Side-chain swaps in a nanobody against a Dickeya NUDIX protein

The target was a NUDIX domain-containing protein from Dickeya, possibly a single domain of it: MKSTTRAIRFVLPPNTIRNMTNGIFLPPLISCCIPLIRRDIVIRCACLVHYLNNQLLVVKPRNKNVWYLPGGKIDDGENIRSALIRELQEELNIQLREEDITYLRSVIGPSHDYFDDTLLHCFTTTAASLDIQPNNEIEQARYIAYGDVEVAPLVSAFIR

The starting nanobody, numbered sequentially like the target, was: EVQLVESGGGTVQPGGSLRLSCEVSGTGFHIIIMGWDRQAPGKQRELVATIRISGITNYADSVKGRFAISRDKDKNTVYLEMNNLKPEDTAVYYCDVEYFDPEDEEEYRSWGQGTQVTVSS

In silico complex, binder last:
């Protein structure tokens, strides 16, 4: 699914290609046919960073011993904002629109669950409060301060 | 806009060493992976080495144990230290970066103009 507010750029600088999951756009460049050695798989996720009273919203999935930012893996062909909106609905019954979320930053580092690094695209929300209803897949959602629970490696950078 | 400037190429004898540098400049993007490709005359471009921003490295089998990739976190500069060079390492070496652009929320791969490495007896 393509976001209408984030149009794909069709004119690229020389020596540049787009790295999309549903296809690589190959400009007229000298090295278009040589595959890279892909030893570095990166797991791409979209996540929510939301605070209430200076505490960070985190979730504990069933069958996991650590807490994560709400969100999850971006599906093939899915844009980042659509992935976050889908995951928030699935995990917490939160309905946000693209205009309700704002890009914060991206971080890359070790994953709790995977051999490969995780790239988190993190967003905030303008919603004043969230009506959080965890589904069966999520055991609990909490607002936390530093040291309250064990979090996945990249989450600790967001705790206040 | 991302710009890449390679340097450090030259001519050396077999067994020699060279250190390549690449400065990645520009603002408003997040670097994911940096690396080096090479293309020898009459051959296809091949990946030489990569380094994730986390520090994890990978190498082509042909250069393992001889080449070392590293980065300077403060300057967005990536290096390739090449030791025990062989005639088959002769190629144009390209700096390659994969990055995320928050403006259009897409990932890109860009490379520089290349720097020549020649290993001759």
């Amino acid at each position: 699914m393509k976001s209408t507010t984030r149009a794909i750029r069709f004119v690229l600088p020389p020596n540049t290609i787009r790295n999309m999951t549903n296809g690589i756009f190959l400009p007229p460049l000298i090295s278009c046919c040589i595959p890279l050695i892909r030893r570095d798989i990166v797991i791409r996720c979209a996540c929510l960073v939301h605070y209430l009273n200076n505490q960070l919203l985190v979730v504990k999935p069933r069958n996991k011993n650590v807490w994560y930012l709400p969100g999850g893996k971006i599906d093939d062909g899915e844009n980042i904002r659509s992935a976050l909106i889908r995951e928030l609905q699935e995990e917490l019954n939160i309905q946000l629109r693209e205009e309700d979320i704002t890009y914060l930053r991206s971080v890359i580092g070790p994953s709790h669950d995977y051999f490969d690094d995780t790239l988190l695209h993190c967003f905030t929300t303008t919603a004043a409060s969230l009506d959080i209803q965890p589904n069966n897949e999520i055991e609990q959602a909490r607002y936390i301060a530093y040291g309250d629970v064990e979090v996945a490696p990249l989450v600790s950078a967001f705790i206040r | 806009e991302v710009q890449l400037v390679e340097s450090g190429g030259g001519t050396v004898q077999p067994g020699g060493s060279l250190r390549l540098s690449c400065e990645v400049s520009g603002t408003g993007f997040h670097i994911i992976i940096m690396g080096w490709d090479r293309q020898a005359p009459g051959k296809q471009r091949e990946l030489v080495a990569t380094i994730r921003i986390s520090g994890i490295t990978n190498y082509a089998d042909s250069v393992k144990g001889r080449f070392a990739i590293s980065r300077d976190k403060d300057k967005n500069t990536v290096y390739l230290e090449m030791n025990n060079l062989k005639p088959e390492d002769t190629a144009v070496y390209y700096c390659d970066v994969e990055y995320f652009d928050p403006e259009d929320e897409e990932e890109y791969r860009s490379w520089g103009q290349g720097t020549q490495v020649t290993v001759s007896s």

All structures and binding outcomes here are computer predictions, not measurements.

The first step was H30V/R52L/I56R, and the modelled interface improved. In CDR1, V30 still rested on target S106 but lacked the histidine's hydrogen bond to target Y103. In CDR2, R52 had formed salt bridges with target D40, D116 and D117, whereas L52 packed against V42 and D117. R56 replaced an isoleucine that had only grazed target D117, pairing with that aspartate and hydrogen bonding to the backbone of target F115. The positive charge had in effect moved along the loop, though no single swap could be credited. This design became the running best.

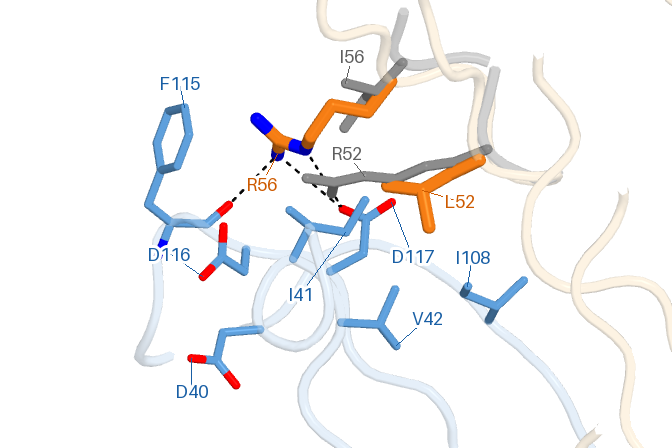
R52L and I56R near target V42, F115, D116 and D117, with old side chains gray, new ones orange and target residues blue. In every panel, a dashed line is a polar contact in that particular model; the description keeps to bonds found in a majority of the models.

Next came V30N/S54K/Y108E, which was expected to hurt binding badly. N30 lost the packing on target S106, and K54 traded a hydrogen bond to target D117 for contact with target I108. In CDR3, Y108 had lain across target L12, T16 and R18, but glutamate reached only R18. Its new salt bridge may have been poor compensation for a broad aromatic surface.

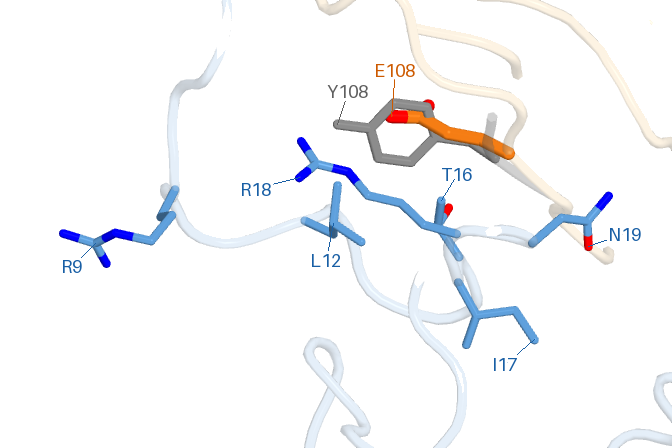
Y108E beside target L12, T16 and R18.

With V30T/L52V, the modelled interface held level. Threonine, branched like valine, kept the contact with target S106. V52 stayed on target V42 and touched I41 in place of D117, so a smaller aliphatic residue seemed acceptable there. As with every tie, the running best was retained.

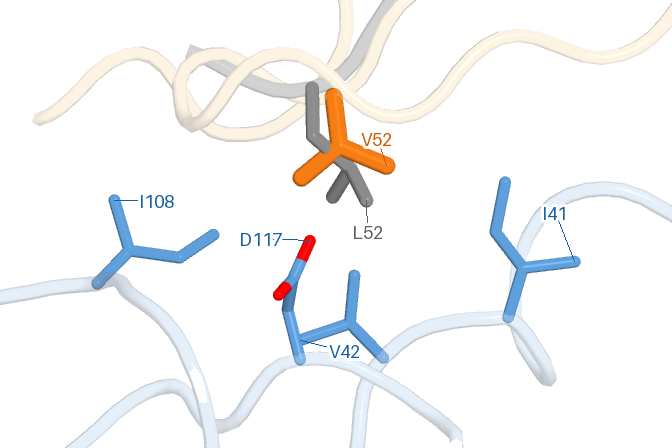
L52V next to target I41, V42 and D117.

The swaps L52Y/N58I/E107L made the modelled interface deteriorate. Y52 hydrogen bonded to the backbone of target D40, and I58 packed on the same residue. In CDR3, L107 preserved the backbone pairing with target N19 but could not form the glutamate's salt bridge to target R44. The binder's E98 also lost its bridge to R44, and leaving that arginine without these partners was a plausible cost.

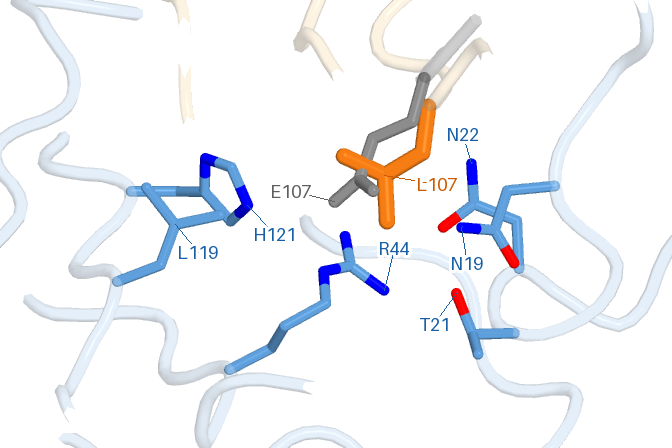
E107L near target N19 and R44.

S54T/E105G/E106Y left predicted binding about where it was. T54 touched target I108 instead of bonding to D117. Glycine at CDR3 position 105 gave up salt bridges to target R6 and R81 but made a backbone hydrogen bond with I80, while Y106 packed on target R18 and N79. Either those bridges mattered little or the new contacts offset them.

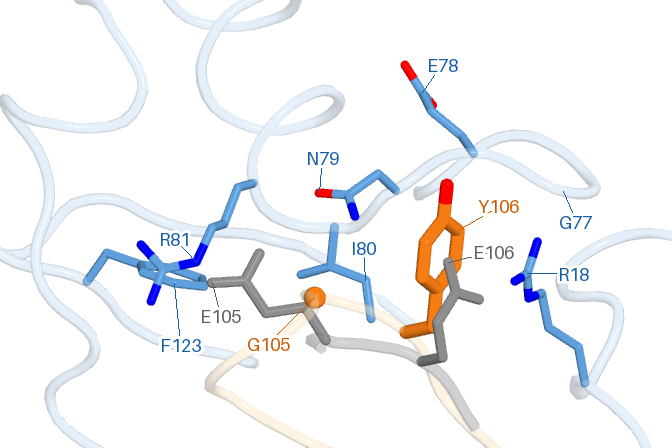
E105G and E106Y near target R18, N79, I80 and R81.

The following step, I53N/E105D, was expected neither to help nor to hurt. In CDR2, N53 stayed against target I108 and added hydrogen bonds to the I108 backbone and, through its own backbone, to target D117. The shorter D105 still paired with target R81 but no longer reached R6.

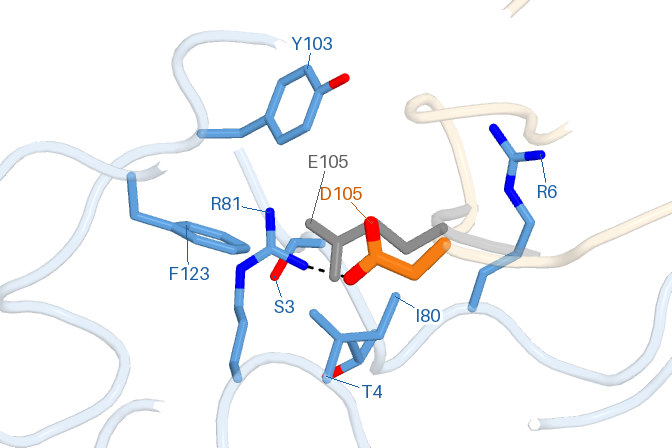
E105D with target R6, I80 and R81.

When F100D/E107D was tried, the modelled interface deteriorated sharply. The CDR3 ring of F100 had packed on target I80, Y103 and H121. Aspartate kept only H121 of these, although it gained a salt bridge to target R44. D107 held its backbone pairing with target N19 but switched its salt bridge from R44 to R39. Putting a charge where a ring had covered a largely nonpolar patch was probably costly, and shortening the acid at 107 may have added to the loss.

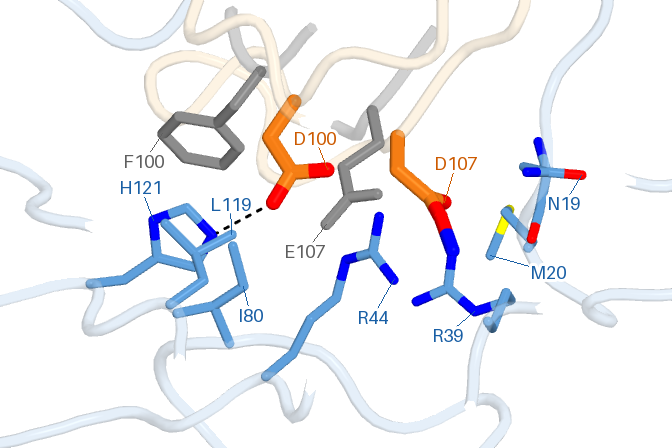
F100D and E107D among target N19, R39, R44, I80 and H121.

R109F/S110T brought no real change to the modelled interface. At the end of CDR3, F109 kept the backbone pairing with target I17 and also packed on I34. T110 preserved the hydrogen bond to target T16 and added one to the backbone of N15. Main-chain bonds can survive a change of side chain, which may explain the tolerance.

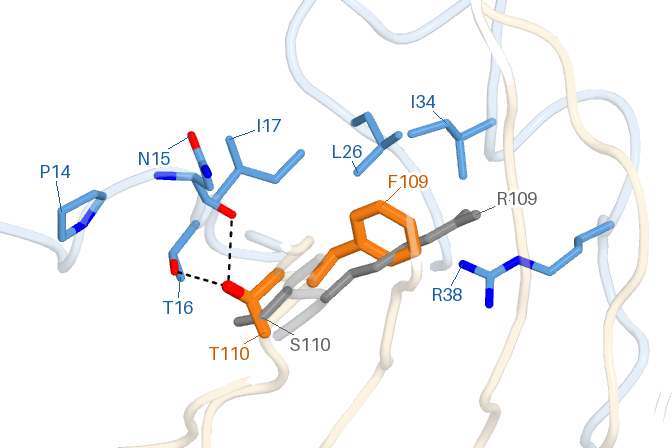
R109F and S110T along target N15, T16, I17 and I34.

For S54K/E103Y, predicted binding was again unchanged. K54 exchanged the hydrogen bond to target D117 for packing on I108, and the binder's new Y103 met target A7 where the glutamate had only brushed R6. Since S54K was tolerated here, the large loss with V30N/S54K/Y108E more likely came from the other two swaps.

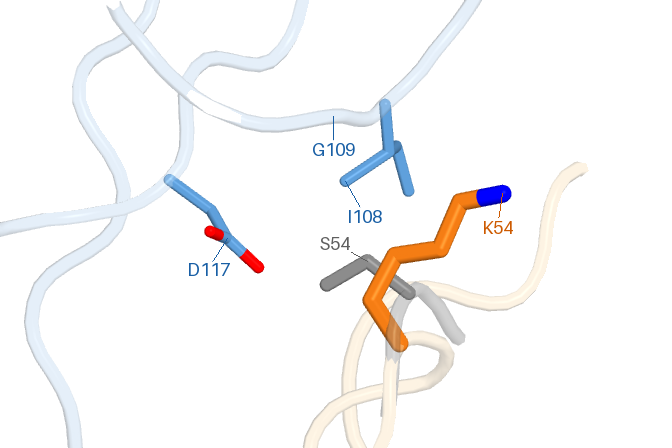
S54K near target I108 and D117.

The pair I53L/R56F also left the modelled interface steady. L53 packed on target I108, and its backbone bonded to D117. F56 lost the arginine's salt bridge and hydrogen bond but lay against target Y114 and F115. Aromatic packing apparently could stand in for charge pairing at this spot.

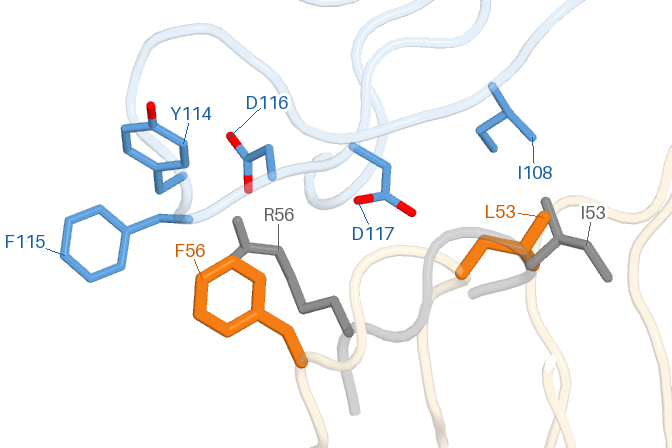
I53L and R56F near target I108, Y114, F115 and D117.

L52P/F100L was expected to hurt binding. P52 left target V42 and D117 for I108, displacing the contact that the binder's I53 had made there, and S54 lost its bond to target D117. Proline restricts the backbone and may have reshaped CDR2. L100 still touched target Y103 and H121 but missed I80, so a nonpolar side chain alone might not have been enough to replace the ring.

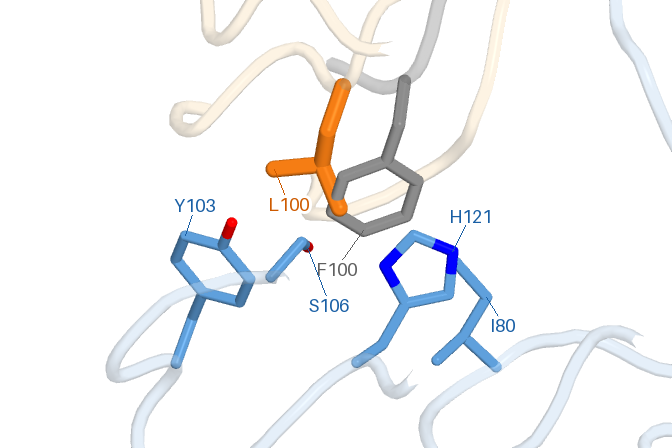
F100L against target I80, Y103 and H121.

After E105I/E107Y, the modelled interface deteriorated. I105 packed on target I80, R81, Y103 and F123, while Y107 spread over target N19, R44, I80 and H121, hydrogen bonding to H121. The price was the salt bridges to target R6, R81 and R44. Because a design with glycine at 105 had held level, the loss of E107 was the likelier cause, though it was not isolated.

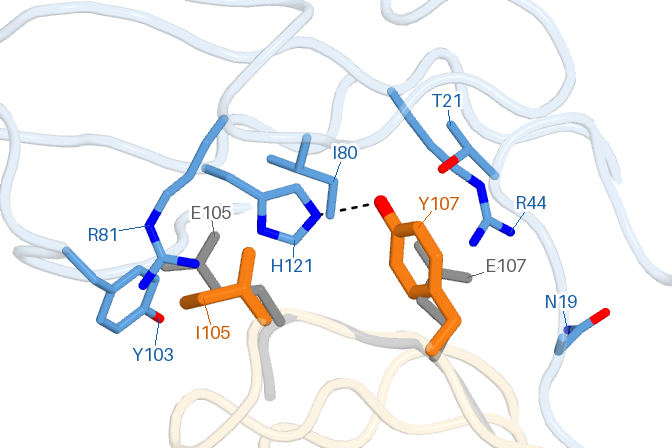
E105I and E107Y among target N19, R44, I80, R81 and H121.

Y99L/Y108W made little difference to predicted binding. In CDR3, Y99 had scarcely reached target T16, and leucine found no lasting partner. W108 packed on target R9, I17 and R18 in place of the tyrosine's L12, T16 and R18. A different large ring seemed able to serve on this surface.

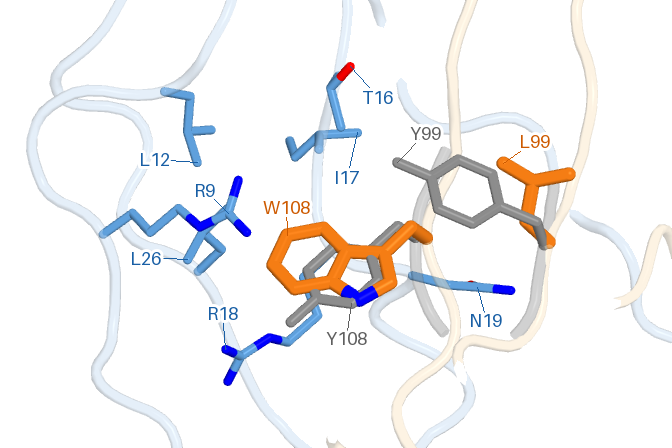
Y99L and Y108W near target R9, L12, T16, I17 and R18.

Under I32V/R109K/S110A, the modelled interface stayed much the same. In CDR1, V32 kept target L119 and also touched V42 and I108. K109 maintained the backbone pairing with target I17. A110 could not hydrogen bond to target T16, which suggested that the serine hydroxyl was dispensable.

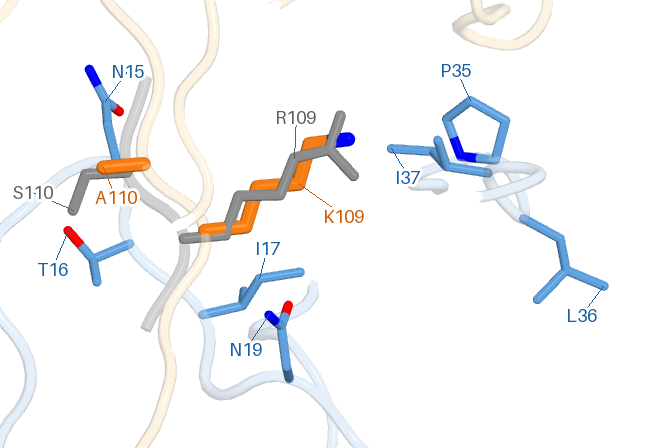
R109K and S110A beside target N15, T16 and I17.

I32M/I53H/Y99W was likewise predicted to be neutral. M32 covered the nonpolar patch of target V42, I108 and L119. H53 rested on target I108 and made the backbone bond to D117, while W99 only skimmed target R9 and T16. The extra bulk brought no evident benefit.

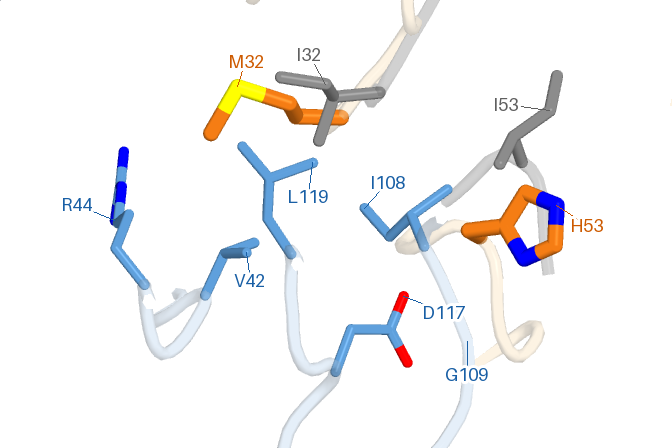
I32M and I53H by target V42, I108, D117 and L119.

With V30Q/E98D/Y108S, the modelled interface deteriorated. Q30 kept its place on target S106 and added a hydrogen bond to its backbone. In CDR3, D98 paired with target R38 rather than R44. S108 was too small to reproduce the tyrosine's packing on target L12, T16 and R18. This fitted a preference for a ring at 108, although both designs that lost the ring had also placed an amide at 30.

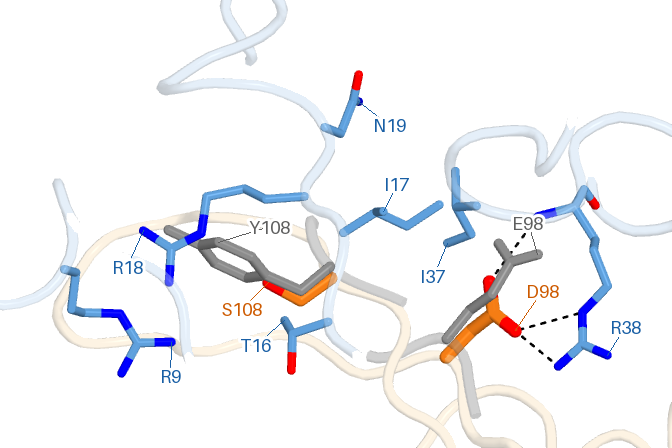
E98D and Y108S near target T16, I17, R18 and R38.

The step N58D/D101H/R109F had no clear effect on predicted binding. Neither residue at CDR2 position 58 engaged the target steadily. In CDR3, H101 exchanged a salt bridge with target R9 for packing on F10. F109 again kept the backbone pairing with target I17, this time also touching L36 and I37.

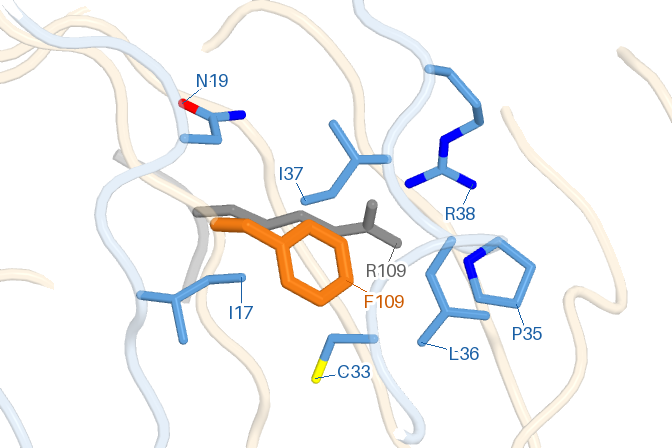
R109F beside target I17, L36 and I37.

I53A/P102Q was expected to help, and it became the running best. A53 remained against target I108, and its backbone bonded to D117, while the binder's V30 gained contact with target I108 and I32 with V42. In CDR3, Q102 kept the proline's packing on target Y103 and added a hydrogen bond to it. Asparagine, leucine and histidine at 53 had all made the same D117 bond in designs that only tied, so that bond alone was an unlikely explanation. The glutamine's new bond or the alanine's small size could have been responsible.

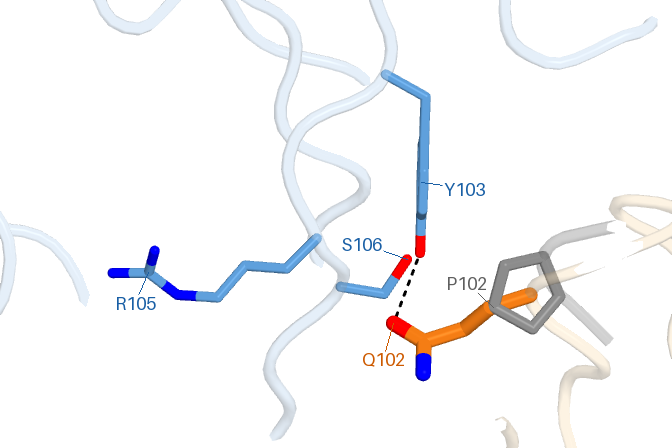
P102Q next to target Y103, R105 and S106.

The best design overall thus carried H30V/R52L/I53A/I56R/P102Q, and its confidently modelled interface was much improved over the start.

Its sequence was: EVQLVESGGGTVQPGGSLRLSCEVSGTGFVIIIMGWDRQAPGKQRELVATILASGRTNYADSVKGRFAISRDKDKNTVYLEMNNLKPEDTAVYYCDVEYFDQEDEEEYRSWGQGTQVTVSS

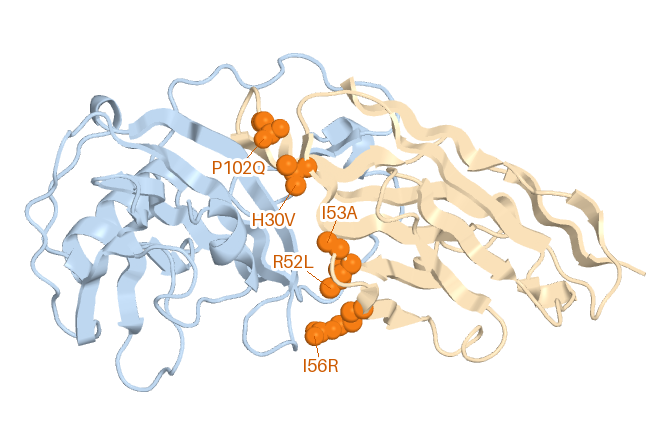
The final complex, with the target pale blue, the binder pale orange and side chains that differ from the start as orange spheres.

Against this target, the predictions favored a CDR3 that combined aromatic packing with well-placed acids. F100 covered target I80, Y103 and H121, tyrosine or tryptophan at 108 lay against target R18 and its neighbors, and E107 and E98 paired with target R44, with E98 also reaching R38. Every design that replaced F100, E107 or E98, or removed the ring at 108, was predicted to bind less well, though always alongside other swaps. The backbones of binder residues 107, 109 and 111 paired with target N19, I17 and N15. Glutamine suited position 102, while 99, 105, 109 and 110 accepted varied side chains.

In CDR1 and CDR2, the predictions favored valine or threonine at 30 against target S106, a nonpolar residue at 32 near target L119, leucine or valine at 52, alanine at 53, and arginine or phenylalanine at 56 beside target F115. They argued, less certainly, against amides at 30 and tyrosine or proline at 52. Above all, they discouraged trading the CDR3 rings for acids, even when a new salt bridge formed.